The target is a C-type lysozyme inhibitor domain-containing protein from an unclassified Thioclava, possibly just one domain of it. The site spans several strands and neighboring loops rich in acidic residues.

Target sequence: MLTATYHCERGAEVHAAYLNDTDPQRAVVFLQGRLVVMSHIRSADGAKYAEDGEGEAGYVWWTRGAQAMLDWIAEDGEVQPLLRACRQE

The starting binder is an antibody Fv: VH: QVQLVQSGAEVKKPGASVKVSCKASGYFFRGKHLHWVRQAPGQGLEYMGWIKRTSGETNYAQKFQGRVTMTRDTSISTVYMEVRRLRSDDTAVYYCATTLAGDSVWGQGTLVTVSS VL: DIVMTQSPSSLSASVGDRVTITCRASQNVGNRLHWYQHEPGKAPKLLIYAASNLNGGVTSRFSGSGSGTDFTLTISTLQPEDFATYYCLQGWSSPRTFGGGTKVDIK

Predicted starting complex, target first:
């Protein structure tokens, strides 16, 4: 299990734990007072994790090196950017 | 990994119908919509509509209302798009896609040629 | 349906040029505006989503700006692989609609 802390715009902090021994690989990301469990999905660039669940809406966490971004997938399938400038300490 | 594999090219006569399949394989994350887009020779991209894979609910662009039907067969992870009463201007490459925003996955395209 | 008007419909440019393409929506679409690159014989490629967000794996030479009704795609330094047709797409209301396209040709 690997952990990381990211500092983002507007003073936001994101804490993530990466579980590389599972299939699919997972991330657990602490957001707004709750743990969000995410499964690795294929990405053309970097690593991408999507929130587990059967609903349409959910978080997507993208990382590349020390960079990260957070998106929200809305119920109609459109992407809403939430955090764009997260960097690992 | 999600892959979308479409059925092969088709040649049809005016007045006939065509049914293009789009088979999903691999892991699907949250998105439930599968979109259809076409491009006629020398023309721009044209949005046709979507189907929700889980419910079968559909939404068609006005131009295609009454001529297009989208269905799904969840047992084989396949979506179908049928165009009826084909005209020569329905000649196009037809694409399916998982989402049109963010990390989208597209099928390889299916050429449908309508000629007499 | 929301009409998306792209300008110009075509342009000729040289490698190294700065290229600007605009898209105007017939009504407010918030930031639900996406930019695609398309070469004949290939599937469309998403460049920019939600007006200004670079899709993963896309070169930073591409950037997007705007909100509401007026949107811009910029290619800072045109490269040989950028000669293609570019489309905007609105995701605000059903049905989603593409702009008419902007073909970028070599000068």
């Amino acid at each position: 299990m690997l952990t990381a802390t990211y500092h983002c715009e507007r003073g936001a902090e994101v804490h993530a734990a990466y579980l590389n021994d599972t299939d699919p690989q997972r991330a657990v990301v602490f957001l707004q007072g709750r743990l969000v469990v995410m499964s690795h999905i294929r990405s053309a660039d970097g690593a991408k994790y999507a929130e587990d669940g059967e609903g349409e809406a959910g978080y997507v966490w993208w990382t590349r090196g020390a960079q990260a971004m957070l998106d929200w997938i809305a119920e109609d399938g459109e992407v809403q950017p939430l955090l764009r400038a997260c960097r690992q300490e | 990994q999600v892959q979308l594999v479409q059925s092969g090219a088709e040649v049809k006569k005016p007045g006939a119908s065509v049914k293009v399949s789009c088979k999903a394989s691999g892991y699907f994350f949250r998105g439930k919509h599968l979109h259809w887009v076409r491009q006629a020779p020398g023309q721009g991209l044209e949005y046709m509509g979507w189907i929700k894979r889980t419910s079968g609910e559909t939404n068609y662009a006005q131009k295609f209302q009454g001529r297009v039907t989208m269905t799904r067969d969840t047992s084989i992870s396949t979506v179908y798009m049928e165009v009826r009463r084909l005209r020569s201007d329905d000649t196009a490459v037809y694409y399916c896609a998982t989402t049109l925003a963010g990390d989208s996955v597209w099928g390889q395209g299916t050429l449908v040629t309508v000629s007499s | 349906d929301i009409v998306m008007t792209q300008s110009p419909s075509s342009l000729s440019a040289s490698v190294g040029d700065r290229v600007t393409i605009t898209c105007r929506a017939s009504q407010n679409v918030g930031n639900r505006l996406h930019w695609y690159q398309h070469e004949p014989g290939k599937a469309p490629k998403l460049l920019i989503y939600a007006a200004s967000n670079l899709n993963g794996g896309v070169t930073s030479r591409f950037s997007g700006s705007g909100s509401g009704t007026d949107f811009t795609l910029t290619i800072s330094t045109l490269q040989p692989e950028d000669f293609a047709t570019y489309y905007c797409l609105q995701g605000w209301s059903s049905p989603r609609t593409f702009g008419g396209g902007t073909k970028v040709d070599i000068k």

Binder residues are marked HC (heavy chain) or LC (light chain), and unmarked residues are the target's. Numbering is sequential along each chain. All structures and binding effects are computed rather than measured.

## Trial 1

LC R32 forms a salt bridge with D76 and rests against E78, which LC G91 grazes. Is LC R32H + LC G91H predicted to enhance binding?

No, predicted binding falls sharply, and no reliable pose emerges. Mostly neutral histidine probably replaces arginine poorly beside two acids, though either substitution could be responsible.

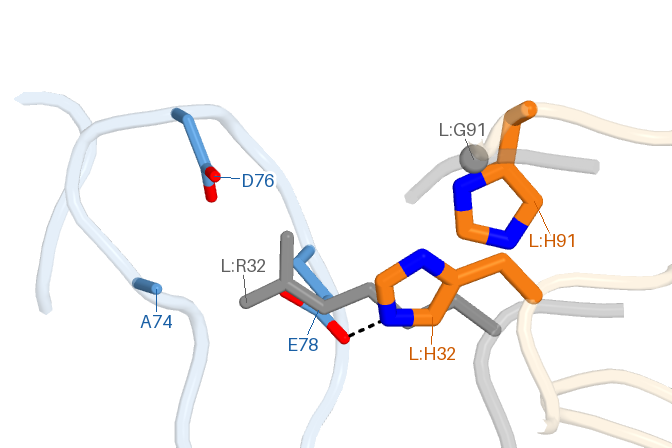
LC R32H + LC G91H near A74, D76 and E78, with old side chains gray, new ones orange and target residues blue. Dashes in these pictures mark polar contacts in a single prediction; the discussion ignores those that don't recur across predictions.

## Trial 2

HC F29 lies against the target's I41 and A50, and LC A50 against P81. How does HC F29W + LC A50E change affinity?

It is predicted to lower it greatly. The binder cannot be placed confidently, but adding glutamate near an acidic surface may cause repulsion.

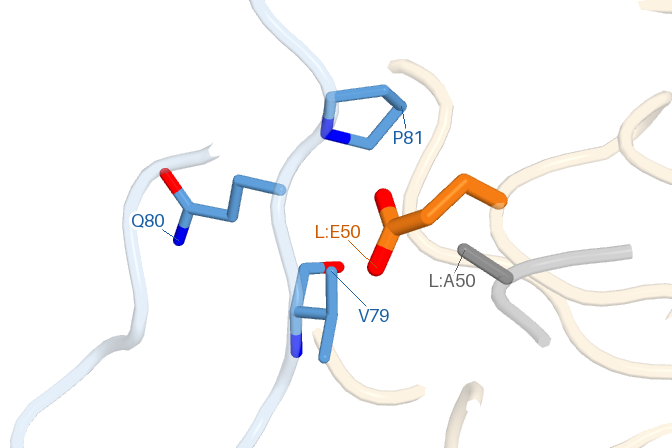
LC A50E beside V79, Q80 and P81.

## Trial 3

HC Y27 touches I41, HC H33 touches E56, and LC A50 touches P81. LC Y49 hydrogen-bonds to D71 and R84 and leans on V79. Would HC Y27N + HC H33F + LC Y49S + LC A50Y bind more tightly or more loosely than the running best?

Far more loosely, by prediction. With four contacting residues changed and no dependable pose, the cause stays open.

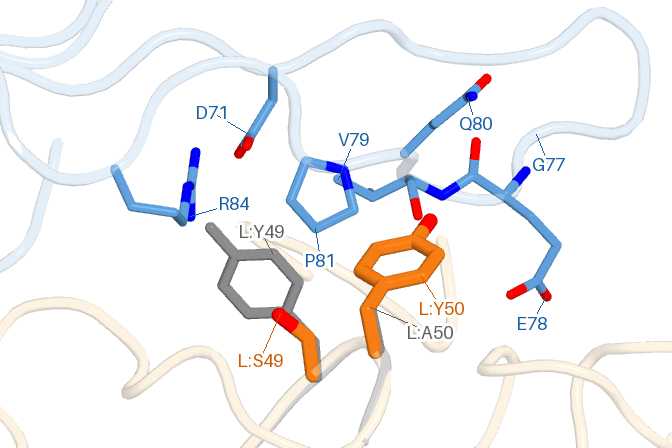
LC A50Y + LC Y49S laid onto the earlier pose, near D71, V79, P81 and R84.

## Trial 4

LC Y49 bonds to D71 and R84, while LC G91 skims E78. Would LC Y49I + LC G91A tighten or loosen the grip?

Loosen it, in the model. LC I49 contacts V79 and P81, and LC A91 meets E78. Although new bonds form elsewhere, losing tyrosine's hydrogen bonds and the LC R32 salt bridge probably costs more.

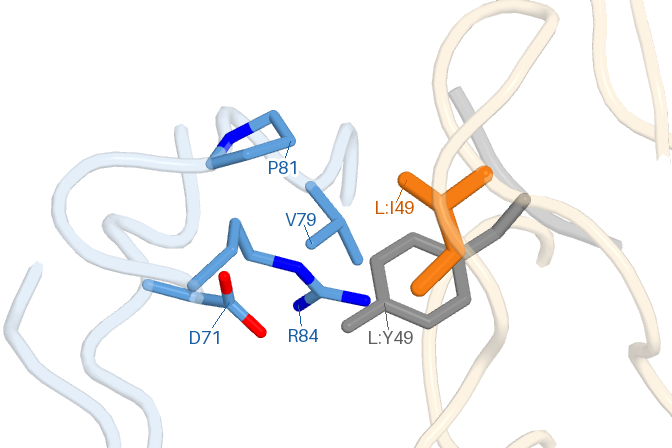
LC Y49I among D71, V79, P81 and R84.

## Trial 5

HC F29 covers the target's I41 and A50, and LC R96 bonds to E78 and the D76 backbone. Would you expect HC F29M + LC R96N to help engagement?

No, it is expected to hinder it. HC M29 keeps only I41, and LC N96 hardly reaches E78. The lost salt bridge may outweigh bonds gained elsewhere.

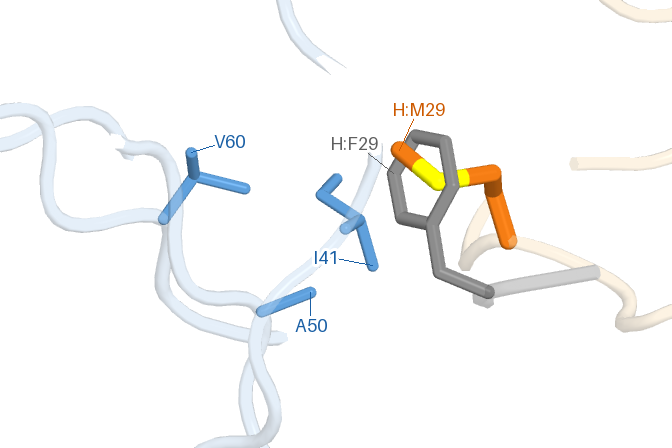
HC F29M with the target's I41, A50 and V60.

## Trial 6

HC R30 hydrogen-bonds to the backbone between E51 and A57, and HC H33 contacts E56. HC G31 grazes E56, as LC G56 does A44 and D45. Does HC R30H + HC G31Y + HC H33N + LC G56R enhance binding?

No, it reduces predicted binding and leaves the pose uncertain. Histidine may be too short to reproduce arginine's backbone bonds.

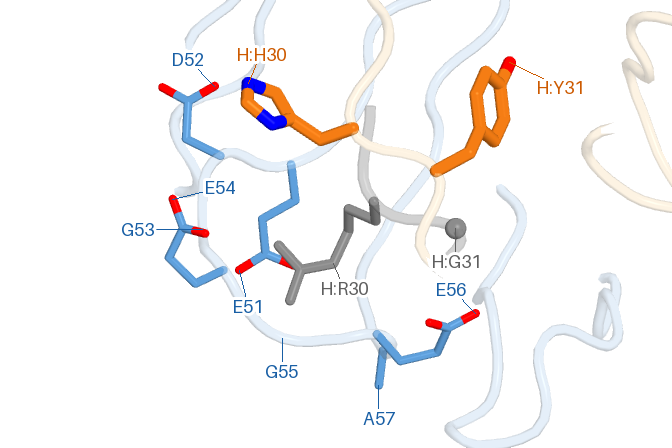
HC R30H + HC G31Y laid onto the earlier pose, beside E51 through A57.

## Trial 7

HC K32 bonds to the E54 backbone and, through its own backbone, to E56. LC G56 brushes A44 and D45. How does HC K32Y + LC G56L change affinity?

It lowers computed affinity. LC L56 reaches W62, but HC Y32 merely grazes E56, and HC R30 loses its D52 bond. The new packing apparently cannot repay the lost loop bonds.

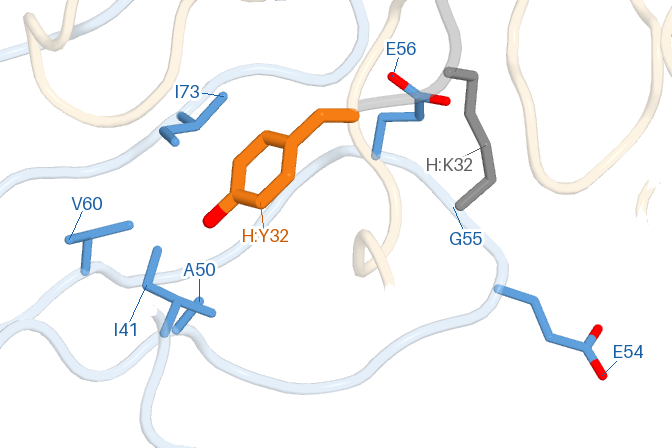
HC K32Y near E54, G55, E56 and I73.

## Trial 8

LC Y49 links D71 and R84, and LC G91 lightly touches E78. Would LC Y49F + LC G91Q bind more tightly or more loosely than the running best?

Much more loosely, the prediction says, with no trustworthy pose. Phenylalanine lacks tyrosine's hydrogen-bonding hydroxyl, but crowding by glutamine could also explain the result.

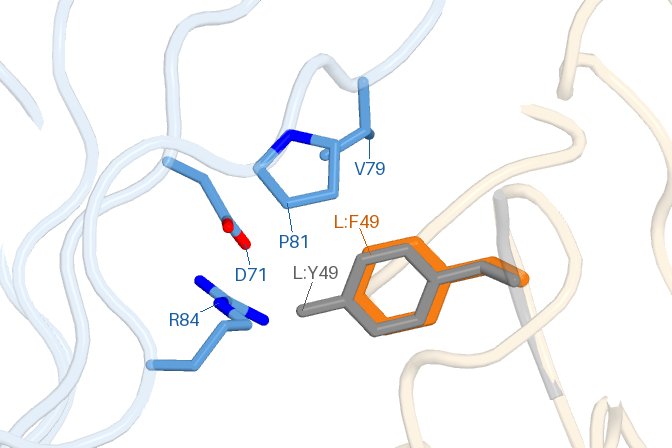
LC Y49F laid onto the earlier pose, with D71, V79, P81 and R84.

## Trial 9

HC L34 has no steady target contact, and HC T99 just reaches G77. Would HC L34I + HC T99R tighten or loosen the grip?

Tighten it, by prediction, and both substitutions enter the running best. HC R99 forms a salt bridge with E56 and lies against I73 and G77, while HC I34 stays off the target. Arginine's reach and charge probably suit this acidic site, though it is not tested alone.

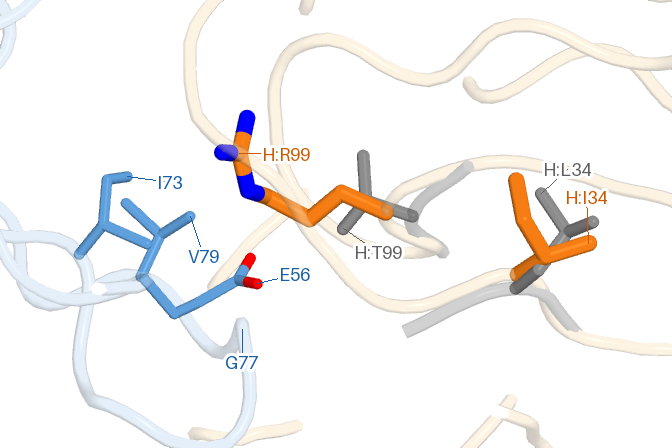
HC T99R + HC L34I with E56, I73, G77 and V79.

## Trial 10

LC N31 skims P81, while LC Y49 bonds to D71 and R84 and touches V79. Would you expect LC N31D + LC Y49L to help engagement?

No, modelled engagement weakens. The pose shifts, with LC D31 bonding to the target's R34 and Y59, and LC L49 meeting W72. These contacts seem a poor exchange for tyrosine's.

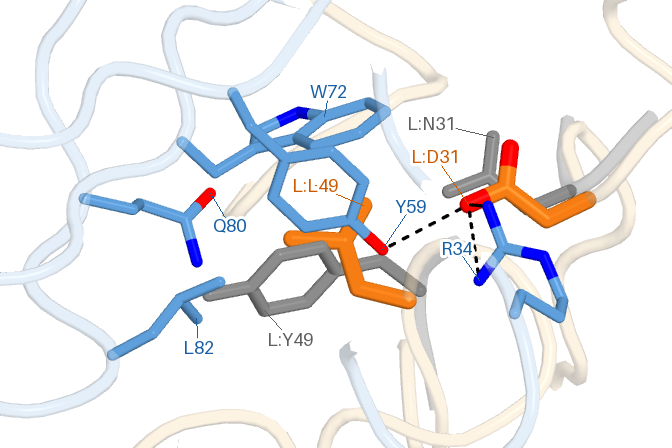
LC Y49L + LC N31D near the target's R34, Y59 and W72, with the old binder laid onto the new pose.

## Trial 11

HC G102 brushes V79, and LC R96 holds E78 and the D76 backbone. Does HC G102N + LC R96L enhance binding?

No, predicted binding drops steeply, and the pose is unresolved. Leucine offers neither charge nor side-chain hydrogen bonds, which probably contributes.

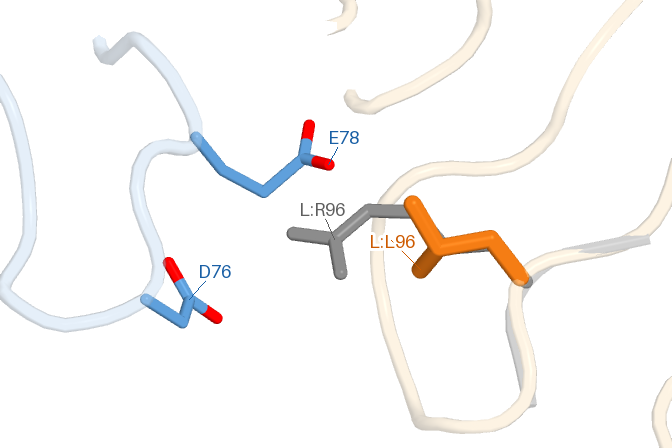
LC R96L laid onto the earlier pose, beside D76 and E78.

## Trial 12

HC D103 forms a salt bridge with K48, while LC N53 touches P81 and bonds to R84. How does HC D103S + LC N53R change affinity?

It is expected to lower it greatly. No pose is reliable, but the pair removes K48's charged partner and may set arginine against R84.

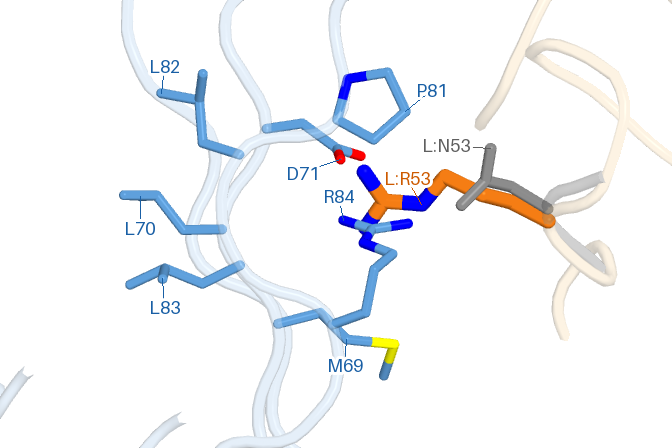
LC N53R laid onto the earlier pose, near D71, P81 and R84.

## Trial 13

LC Y49 bonds to D71 and R84, and LC R96 to D76 and E78. Would LC Y49N + LC R96P bind more tightly or more loosely than the running best?

Far more loosely in the model, which settles on no clear pose. Both sets of bonds are probably disrupted, and proline may distort its loop.

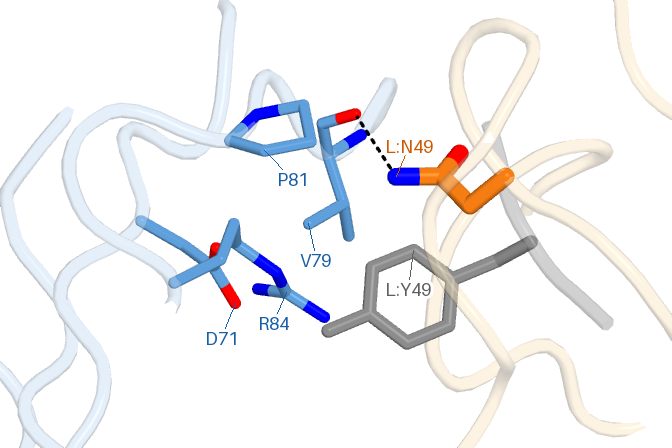
LC Y49N with D71, V79, P81 and R84.

## Trial 14

HC K32 now bonds only to E56, through its own backbone, and HC A101 rests on E78 and V79. Would HC K32N + HC A101S tighten or loosen the grip?

The predicted grip tightens, and both are carried forward. HC N32 keeps the E56 bond and regains one to the E54 backbone. HC S101 preserves alanine's packing and adds a bond to the V79 backbone. Compact polar side chains seem to suit these exposed backbone groups.

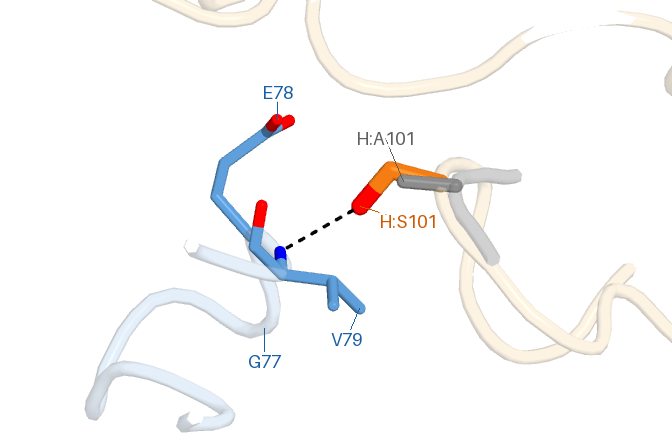
HC A101S beside G77, E78 and V79.

## Trial 15

HC G31 grazes E56, and HC K52 has no steady contact. LC R32 pairs with D76 and touches E78, while LC G91 skims both. Would you expect HC G31A + HC K52G + LC R32L + LC G91S to help engagement?

No, it is predicted to hinder it severely. In a different pose, LC S91 bonds to E78 and the other three make only glancing contacts. Losing the D76 salt bridge may unseat the binder.

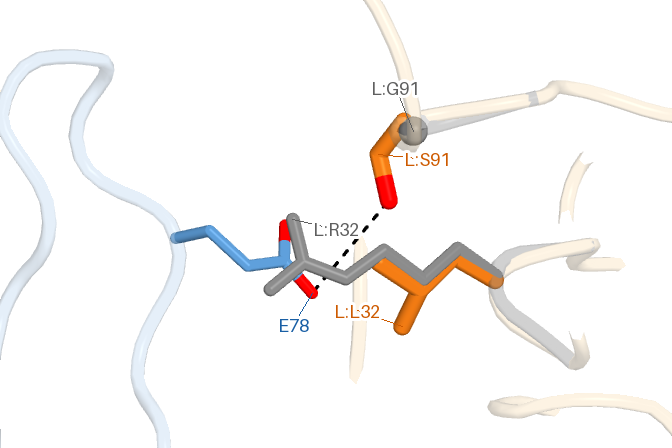
LC R32L + LC G91S near E78, with the old binder laid onto the new pose.

## Trial 16

HC G31 brushes E56, HC T54 lacks steady contact, and LC N55 grazes W62. LC N53 touches P81 and bonds to R84. Does HC G31R + HC T54N + LC N53S + LC N55Q enhance binding?

Yes, it enhances predicted binding, and all four join the running best. LC S53 keeps the R84 bond, HC R31 only brushes E56, and the other two make no steady contact. These contacts do not explain the gain, though HC R99 newly touches V79 and HC S101 bonds to the G77 backbone.

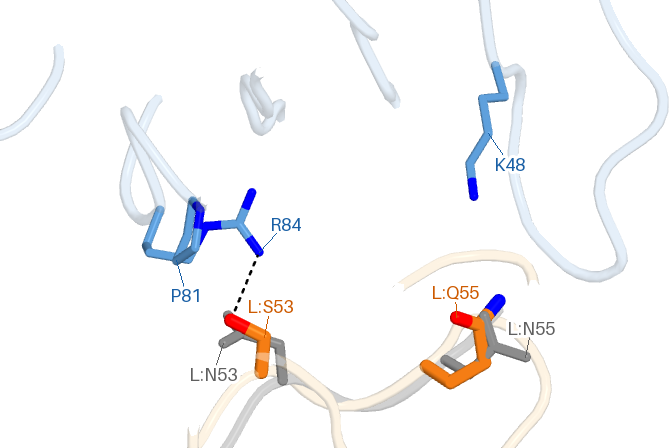
LC N53S + LC N55Q with K48, P81 and R84.

## Trial 17

LC N31 lightly touches P81, as LC G56 does A44. How does LC N31S + LC G56T change affinity?

Predicted affinity is about unchanged, so the running best stays. LC T56 bonds to K48 and meets W62, while LC S31 loses touch with the target and HC S101 loses its V79 packing. Gains and losses may cancel.

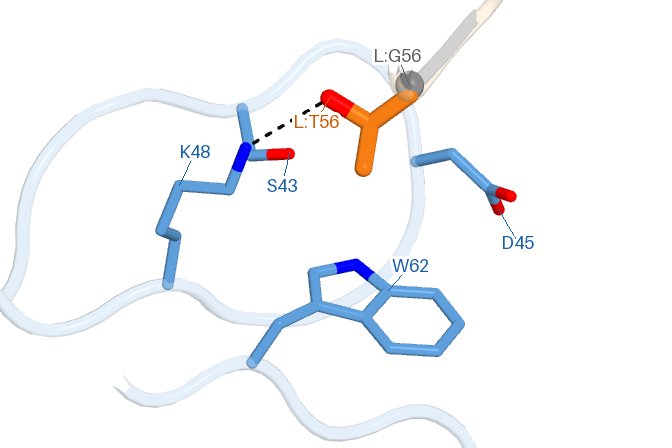
LC G56T near S43, D45, K48 and W62.

## What this target wants

The overall best comes from trial 16 and is predicted to bind far better than the start. It carries HC G31R + HC K32N + HC L34I + HC T54N + HC T99R + HC A101S + LC N53S + LC N55Q.

Final sequence: VH: QVQLVQSGAEVKKPGASVKVSCKASGYFFRRNHIHWVRQAPGQGLEYMGWIKRNSGETNYAQKFQGRVTMTRDTSISTVYMEVRRLRSDDTAVYYCATRLSGDSVWGQGTLVTVSS VL: DIVMTQSPSSLSASVGDRVTITCRASQNVGNRLHWYQHEPGKAPKLLIYAASSLQGGVTSRFSGSGSGTDFTLTISTLQPEDFATYYCLQGWSSPRTFGGGTKVDIK

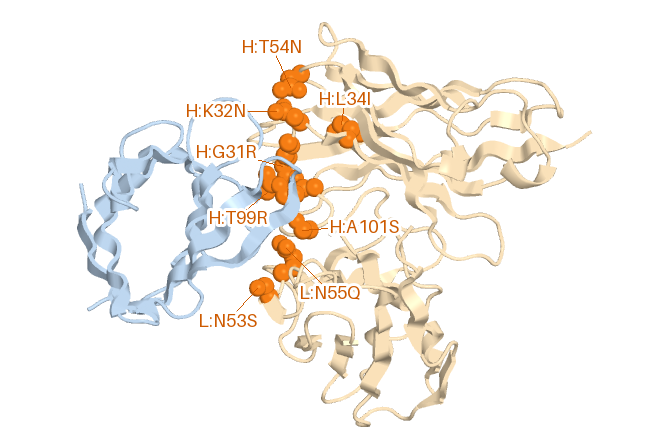
The final complex, with the target pale blue, the binder pale orange and side chains that differ from the start as orange spheres.

The predictions favor arginines along the acidic loops: HC R30 against the backbone from E51 to A57, LC R32 at D76 and LC R96 at E78. HC R99 lies on I73 and V79, although its E56 salt bridge is absent from the final model. They also favor tyrosine at LC 49 for D71 and R84, aspartate at HC 103 for K48, and aromatic packing from HC Y27 and HC F29. Small hydrogen-bonding residues suit HC 32, HC 101 and LC 53.

Because substitutions always come in groups, individual roles remain inferences. Still, the predictions argue against removing those arginines, replacing LC Y49, enlarging LC G91 or LC A50, or placing a positive charge beside R84.